The target is an HPt domain-containing protein from Oceanicoccus sagamiensis.

Target sequence: MDRLMMMIDLFPQETVDYMTSLEQAVGQRDGPQIRSMAHVLKGVAGSLSASQLQATAEAMEGAASSDAENMATLYGQLDYAYRQFCERIEQEKNTTEDAEQEKAATSAAPVNLSQVLPLMAARLEAAEYIDPEELSAMQAGLSKPDELALMDQLRKQLMQLDNQAALQIIKQWLASTKAH

Starting minibinder: HRSPEEIARDEEQQARFLDKLEKLFKKFLRLFLGGLGGIDPDKLKELRGEVMQFLKEFLKEAPKNKAFSPSEIELVEDFARKMLKQIQKELRQ

Backbone model:
């Protein structure tokens, strides 16, 4: 745990100049630069589960596009969230509260496997990273035991980053649907 | 009971994984924070490949390594996947 938290200490070290540049962009009212910098900070905060920093960066990104007069207030909120997150890193507090939203387990929507599976195969052939959670919505729309078993196998291969094995499963699945 | 050699081997492997993760995270931070005119998609694809390879090796070897707790394995996996999600999101833009 302590070793992993020491790695996260890179965030304050690498961002001090970035925050200074963001403050300068706000003072200069450089909307395009504020938008770009807030967009980047939103993405980095997401990777660290820094939910408040992520939310304030998103708000600032949106406001920069509309030339909002409240930019100094939004910067103050973002700066506060930034400092609070850096203090949490310094205190080595470990929260399990992820930035993840609750899963939208709604009614089973029809799943068009003949369209979805070839698209996923193409993404894997392009070396894309496919988040295994993308399969959860598809799985909720399936009820046949054979399809659920193939989905479980595909999820396991995506979790192991084995794109070739995942492709083989998709090809096997597509072949079985065509044989009908 | 493990021998002192087995303990040292596990701790050395753990350190190598965490050092690599640290290097990848630093590269991620510098690439994103330095991309004010647009992030170079070729560098994003290279980093994606490096993080994916790291995670593949980590998930294969870390469960066999007794220096890692299950919670540490989960945190490393979650962190690497979050980096991959952000890289892939940026490449789609």
């Amino acid at each position: 745990m302590d070793r992993l938290m020491m790695m996260i200490d890179l965030f304050p070290q690498e961002t001090v100049d970035y925050m200074t540049s963001l403050e300068q962009a706000v003072g200069q009212r450089d909307g395009p630069q504020i938008r770009s910098m807030a967009h980047v900070l939103k993405g980095v905060a997401g990777s660290l589960s820094a939910s408040q920093l992520q939310a304030t960066a998103e708000a600032m990104e949106g406001a920069a596009s509309s030339d909002a007069e409240n930019m100094a207030t939004l910067y103050g909120q973002l700066d506060y969230a930034y400092r609070q997150f850096c203090e949490r890193i310094e205190q080595e507090k470990n929260t399990t509260e992820d930035a993840e939203q609750e899963k939208a387990a709604t009614s089973a929507a029809p799943v068009n496997l003949s369209q979805v599976l070839p698209l996923m195969a193409a993404r894997l052939e392009a070396a894309e990273y496919i988040d295994p959670e993308e399969l959860s919505a598809m799985q909720a729309g399936l009820s046949k035991p054979d399809e659920l078993a193939l989905m479980d196998q595909l999820r396991k291969q995506l979790m192991q980053l084995d794109n070739q094995a995942a492709l083989q499963i998709i090809k096997q699945w597509l072949a079985s649907t065509k044989a009908h | 009971h493990r021998s002192p050699e087995e303990i040292a081997r596990d701790e050395e492997q753990q350190a190598r994984f965490l050092d690599k993760l640290e290097k990848l995270f630093k590269k991620f931070l510098r690439l994103f924070l330095g991309g004010l005119g647009g992030i170079d998609p070729d560098k994003l694809k290279e980093l994606r490949g490096e993080v994916m390879q790291f995670l593949k090796e980590f998930l294969k070897e870390a469960p066999k390594n007794k220096a890692f707790s299950p919670s540490e394995i989960e945190l490393v996996e979650d962190f690497a996947r979050k980096m991959l999600k952000q890289i892939q999101k940026e490449l789609r833009q």

Every structure, gain, loss and tie described here is computed rather than measured.

Problem: What happens when the binder takes Q86T in helix 3 and Q93L at its tail?

Solution: The ranking holds steady. Q86 lies against target G43 and S47; the shorter threonine leaves S47 but hydrogen-bonds to the G43 backbone. Leucine cannot keep Q93's hydrogen bond to target H39. The starting design remains the parent, the design on which the next step builds.

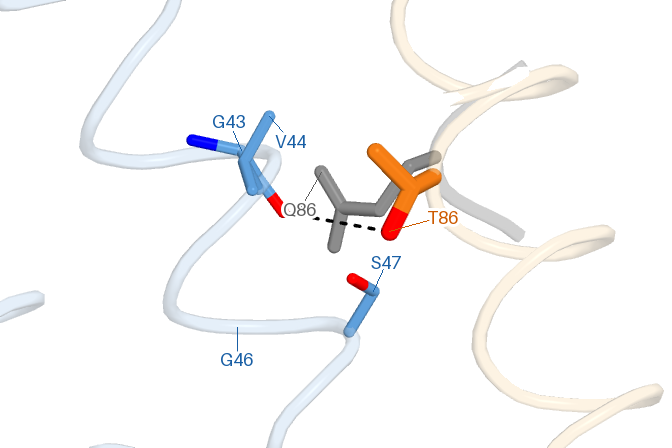
Q86T near target G43 and S47, with the old side chain gray, the new one orange and target residues blue. The close-ups each come from a single predicted structure, whose polar contacts are dashed; the text counts only contacts that most of the models share.

Problem: How does E22L, in binder helix 1, compare with the parent?

Solution: The two rank about level. Glutamate rests on target M7, while leucine also reaches M6 and L10. A nonpolar side chain suits these neighbors, yet the wider contact brings no advantage, and the parent stays.

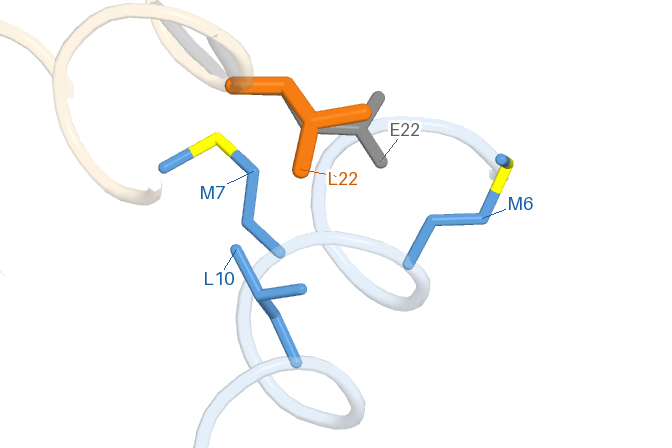
E22L beside target M6, M7 and L10.

Problem: What about E22D in helix 1 together with L84K in helix 3?

Solution: The design ranks lower and is dropped. In the parent, E22 touches target M7 and L84 sits against target Y129. The variant cannot be placed reliably, so its contacts are unknown. Putting a charge beside the aromatic ring may be costly, but so may shortening residue 22.

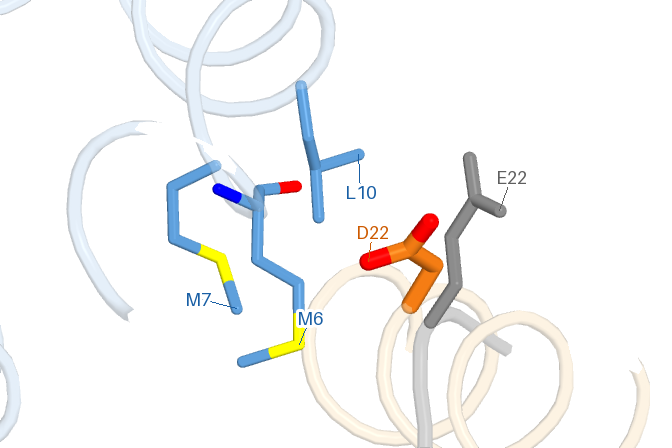
E22D with target M6, M7 and L10.

Problem: Does Q14K, in binder helix 1, alter the modelled interaction?

Solution: Not appreciably. Neither glutamine nor lysine makes lasting contact with the target, so the added charge presumably has little to act on. The parent is retained.

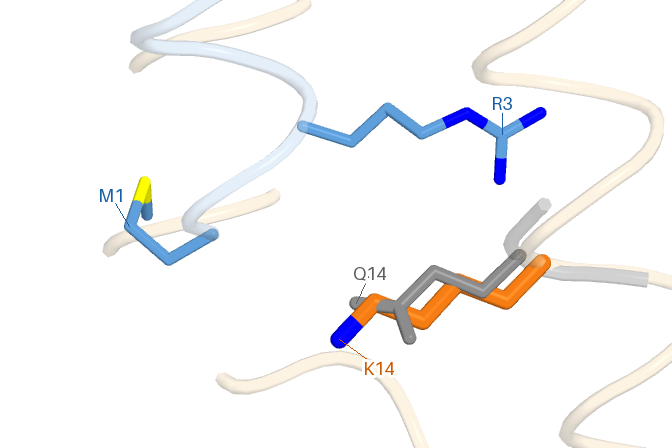
Q14K with target M1 and R3.

Problem: Further along helix 1, what does R30N do?

Solution: It leaves the ranking much the same. Arginine lies against target E14 and forms a salt bridge with it, whereas the short, neutral asparagine only grazes it. That bridge appears dispensable, though the parent keeps R30.

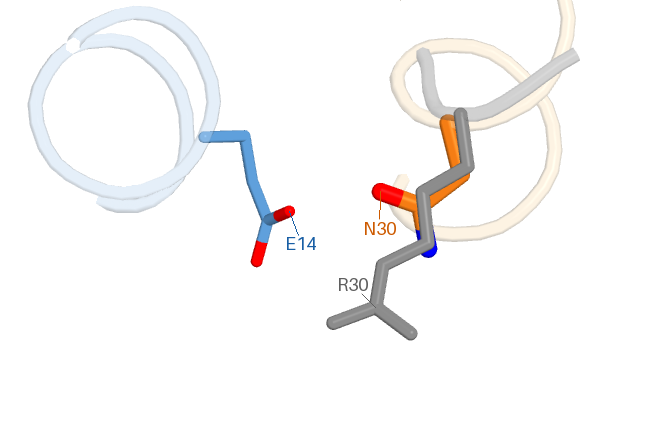
R30N beside target E14.

Problem: How does the binder fare with L33E in helix 1 and V76I in helix 3?

Solution: It ties with the parent, which stays. L33 covers target E14, T15 and Y18; glutamate keeps Y18 and picks up V40, while binder L29 loses target L10 and F11. The larger I76 settles against target L4, which valine only brushes. Gains and losses may cancel.

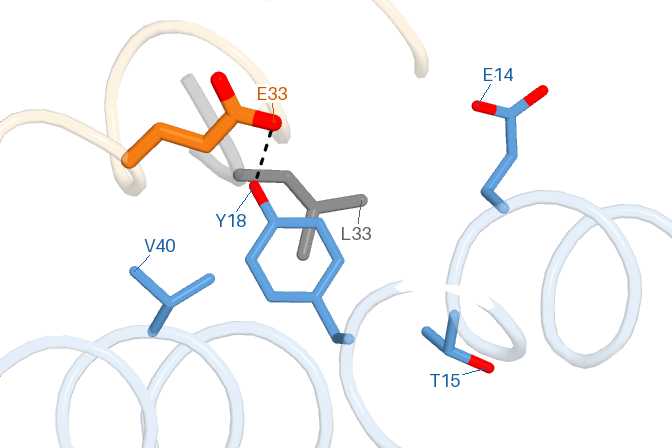
L33E among target E14, T15, Y18 and V40.

Problem: What follows from Q88E in binder helix 3?

Solution: The modelled interaction is essentially unchanged. Like glutamine, glutamate touches target E128 and hydrogen-bonds to the Y129 backbone. It adds contact with Y129, perhaps offset by repulsion from the negative E128. The mutation is not kept.

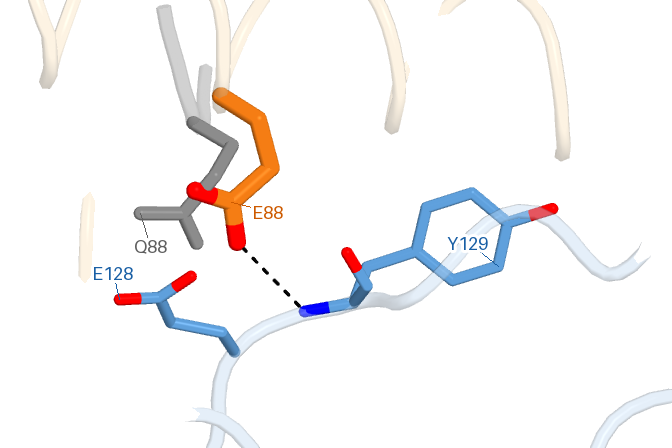
Q88E next to target E128 and Y129.

Problem: Consider A15D in helix 1 with L36V in the following loop. Where does this pair rank?

Solution: It ranks higher and becomes the parent. A15 has no stable partner, while aspartate just reaches the oppositely charged target R3. Valine preserves leucine's contacts with target Y18 and M37, and packs against S36 in place of a backbone hydrogen bond. Charge attraction or a neater loop fit could be responsible; this step cannot separate them.

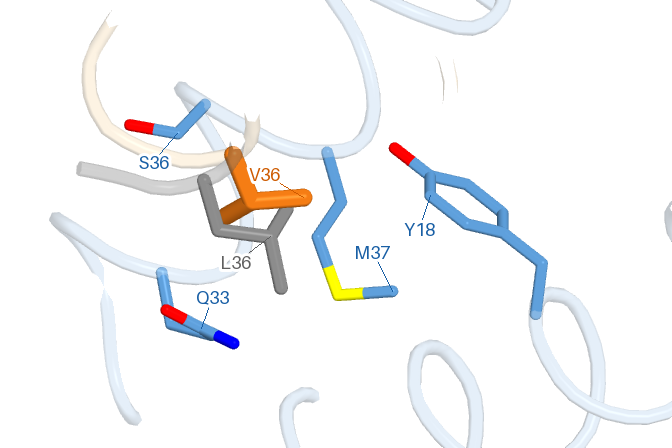
L36V with target Y18, S36 and M37.

Problem: With those mutations in place, what is the effect of L18Y in binder helix 1?

Solution: The modelled interaction gets stronger, and the mutation is carried forward. Leucine contacts only target R3, but the broader tyrosine spans R3 and L4. Binder F79 also gains target I8, although L75 loses L4. The ring probably helps by covering more of this target helix.

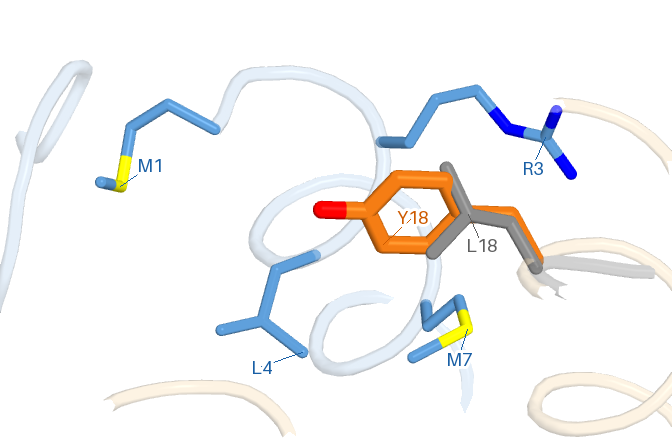
L18Y beside target R3 and L4.

Problem: What comes of R48P in helix 2 combined with F79L in helix 3?

Solution: The design ranks far lower, so the parent stands. R48's hydrogen bond to the target A127 backbone disappears, and proline can also distort a helix. F79 nestles among target L4, M7, I8 and L48, whereas the smaller leucine leaves I8 and only skims the others. An underfilled hydrophobic patch is a plausible cause, but either mutation could contribute.

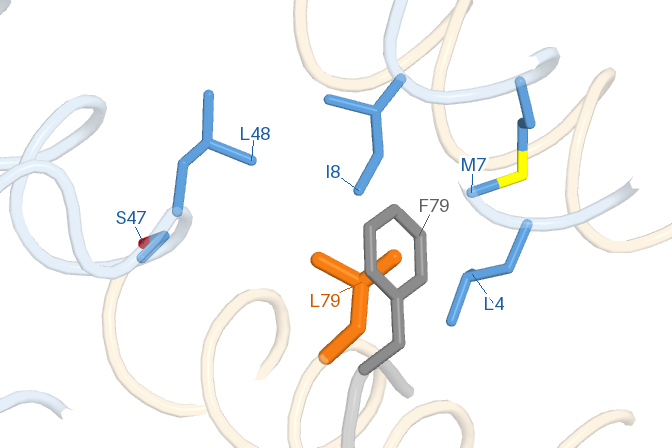
F79L among target L4, M7, I8 and L48.

Problem: How do D15N and F32E, both in binder helix 1, affect the design?

Solution: The modelled interaction gets much weaker, and both are discarded. In this parent D15 forms a salt bridge with target R3, which asparagine reduces to a hydrogen bond. E32 still meets target V44, but sets a charge where phenylalanine offers a nonpolar face, and binder F28 and L29 both lose V44. Disrupting that cluster may matter, as may the lost charge pair.

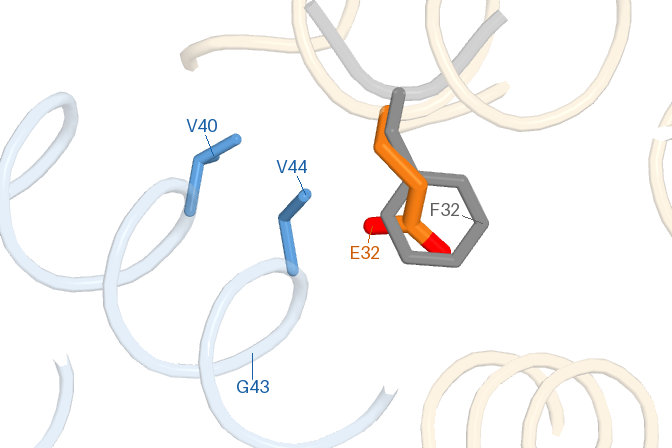
F32E near target V40, G43 and V44.

Problem: What results from F28Y in helix 1 plus Q88F in helix 3?

Solution: The ranking hardly moves, and the parent continues. F28 lies on target V44 and S47; tyrosine gives up V44 but hydrogen-bonds to S47. F88 loses glutamine's contacts with target E128 and Y129, including the backbone hydrogen bond, suggesting these are not essential.

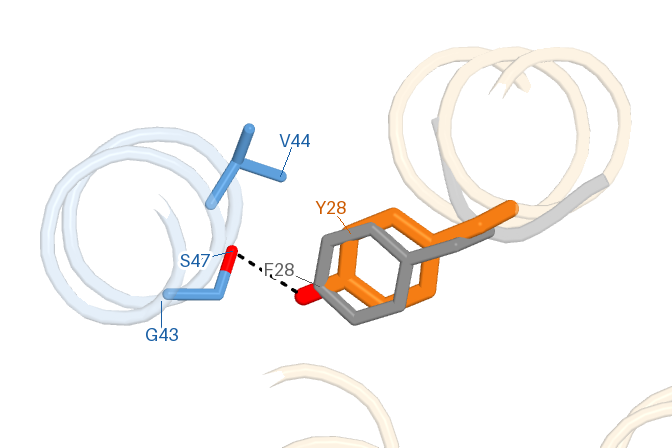
F28Y beside target V44 and S47.

Problem: Where do L33W in helix 1 and R81A in helix 3 leave the binder?

Solution: Far lower in the ranking, so neither is adopted. Tryptophan retains leucine's partners, adds target F11, V40, L41 and V44, and hydrogen-bonds to T15 and the E14 backbone. Alanine still touches target Y129 but loses R81's hydrogen bonds to Y129 and the M159 backbone. Those bonds may be important, or the bulky ring may crowd its neighbors, since binder L29 loses V44.

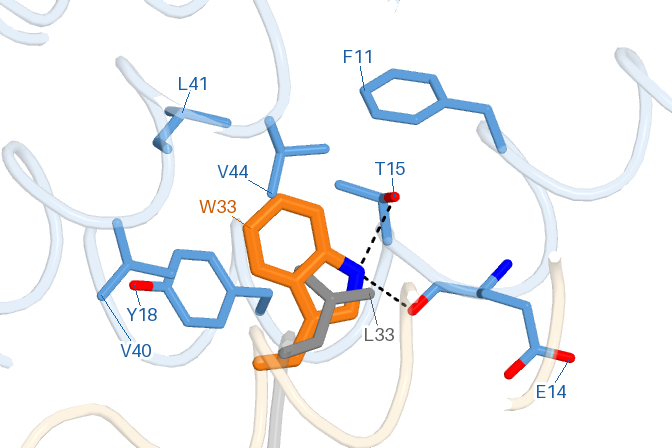
L33W among target F11, E14, T15, Y18, V40, L41 and V44.

Problem: How does the pairing of F54W in helix 2 and L75R in helix 3 perform?

Solution: It ranks higher and takes over as parent. L75 touches target M1, whereas arginine forms a salt bridge with D2 and lies along L4. Binder D19 and E22 meanwhile lose their bridges to target R3. Residue 54 has no persistent target contact in either form, so R75 is the likelier contributor, though tryptophan could act through the binder's fold.

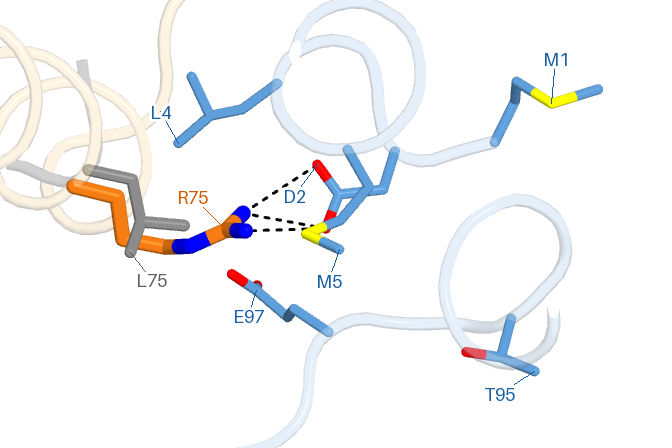
L75R near target M1, D2 and L4.

Problem: What do S69T, in the loop before binder helix 3, and E74D, within that helix, change?

Solution: The modelled interaction stays about as strong. Both are conservative swaps at positions that make no regular contact with the target, before or after. Neither is kept.

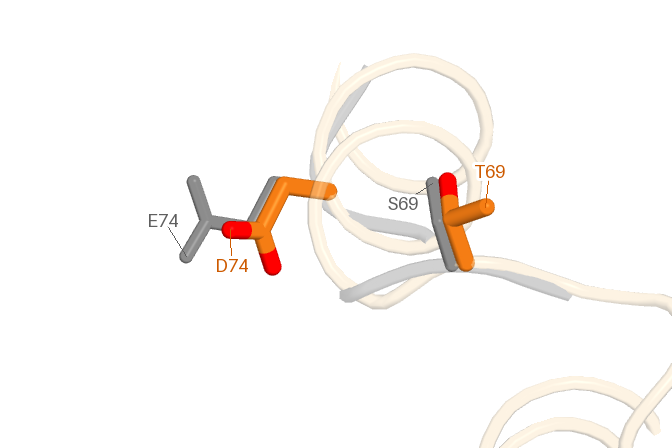
S69T and E74D, with no target residue close enough to be drawn.

The best design overall carries A15D, L18Y, L36V, F54W and L75R. It ranks far higher than the start, and its interface is predicted with confidence.

Final sequence: HRSPEEIARDEEQQDRFYDKLEKLFKKFLRLFLGGVGGIDPDKLKELRGEVMQWLKEFLKEAPKNKAFSPSEIERVEDFARKMLKQIQKELRQ

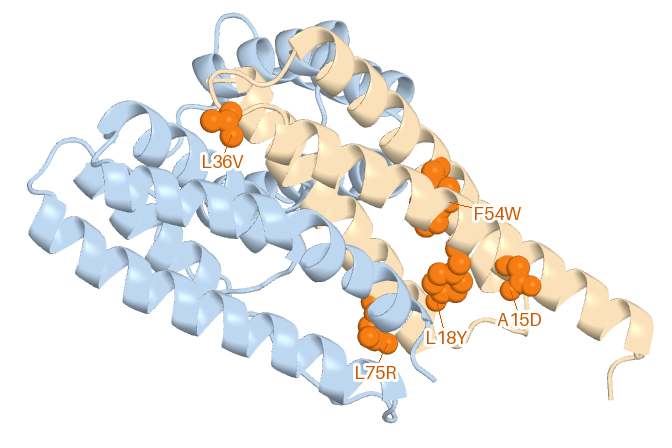
The whole final complex, with the target pale blue, the binder pale orange and side chains that differ from the start as orange spheres.

The predictions favor a hydrophobic center: binder F25 and F79 against target M7 and L48, with an aromatic ring at 28 and F32 beside target V44. Binder L29, L33 and V36 extend this surface toward target F11, Y18 and M37. Near the target's N terminus, they favor tyrosine at binder position 18, the clearest single gain, and complementary charges, with D15 facing target R3 and R75 facing target D2. Around target A127, Y129 and M159, they support keeping the hydrogen-bonding R48 and R81 and the nonpolar L84.

The changes to avoid are proline at binder position 48, a smaller side chain at 79, charge at 32 or 84, aspartate at 22, loss of charge at 15, tryptophan at 33 and alanine at 81, although each is seen only alongside a second mutation. Binder positions 14, 30, 69, 74, 86, 88 and 93 tolerate the substitutions tried. Extra contacts alone do not ensure a stronger predicted interaction with this target.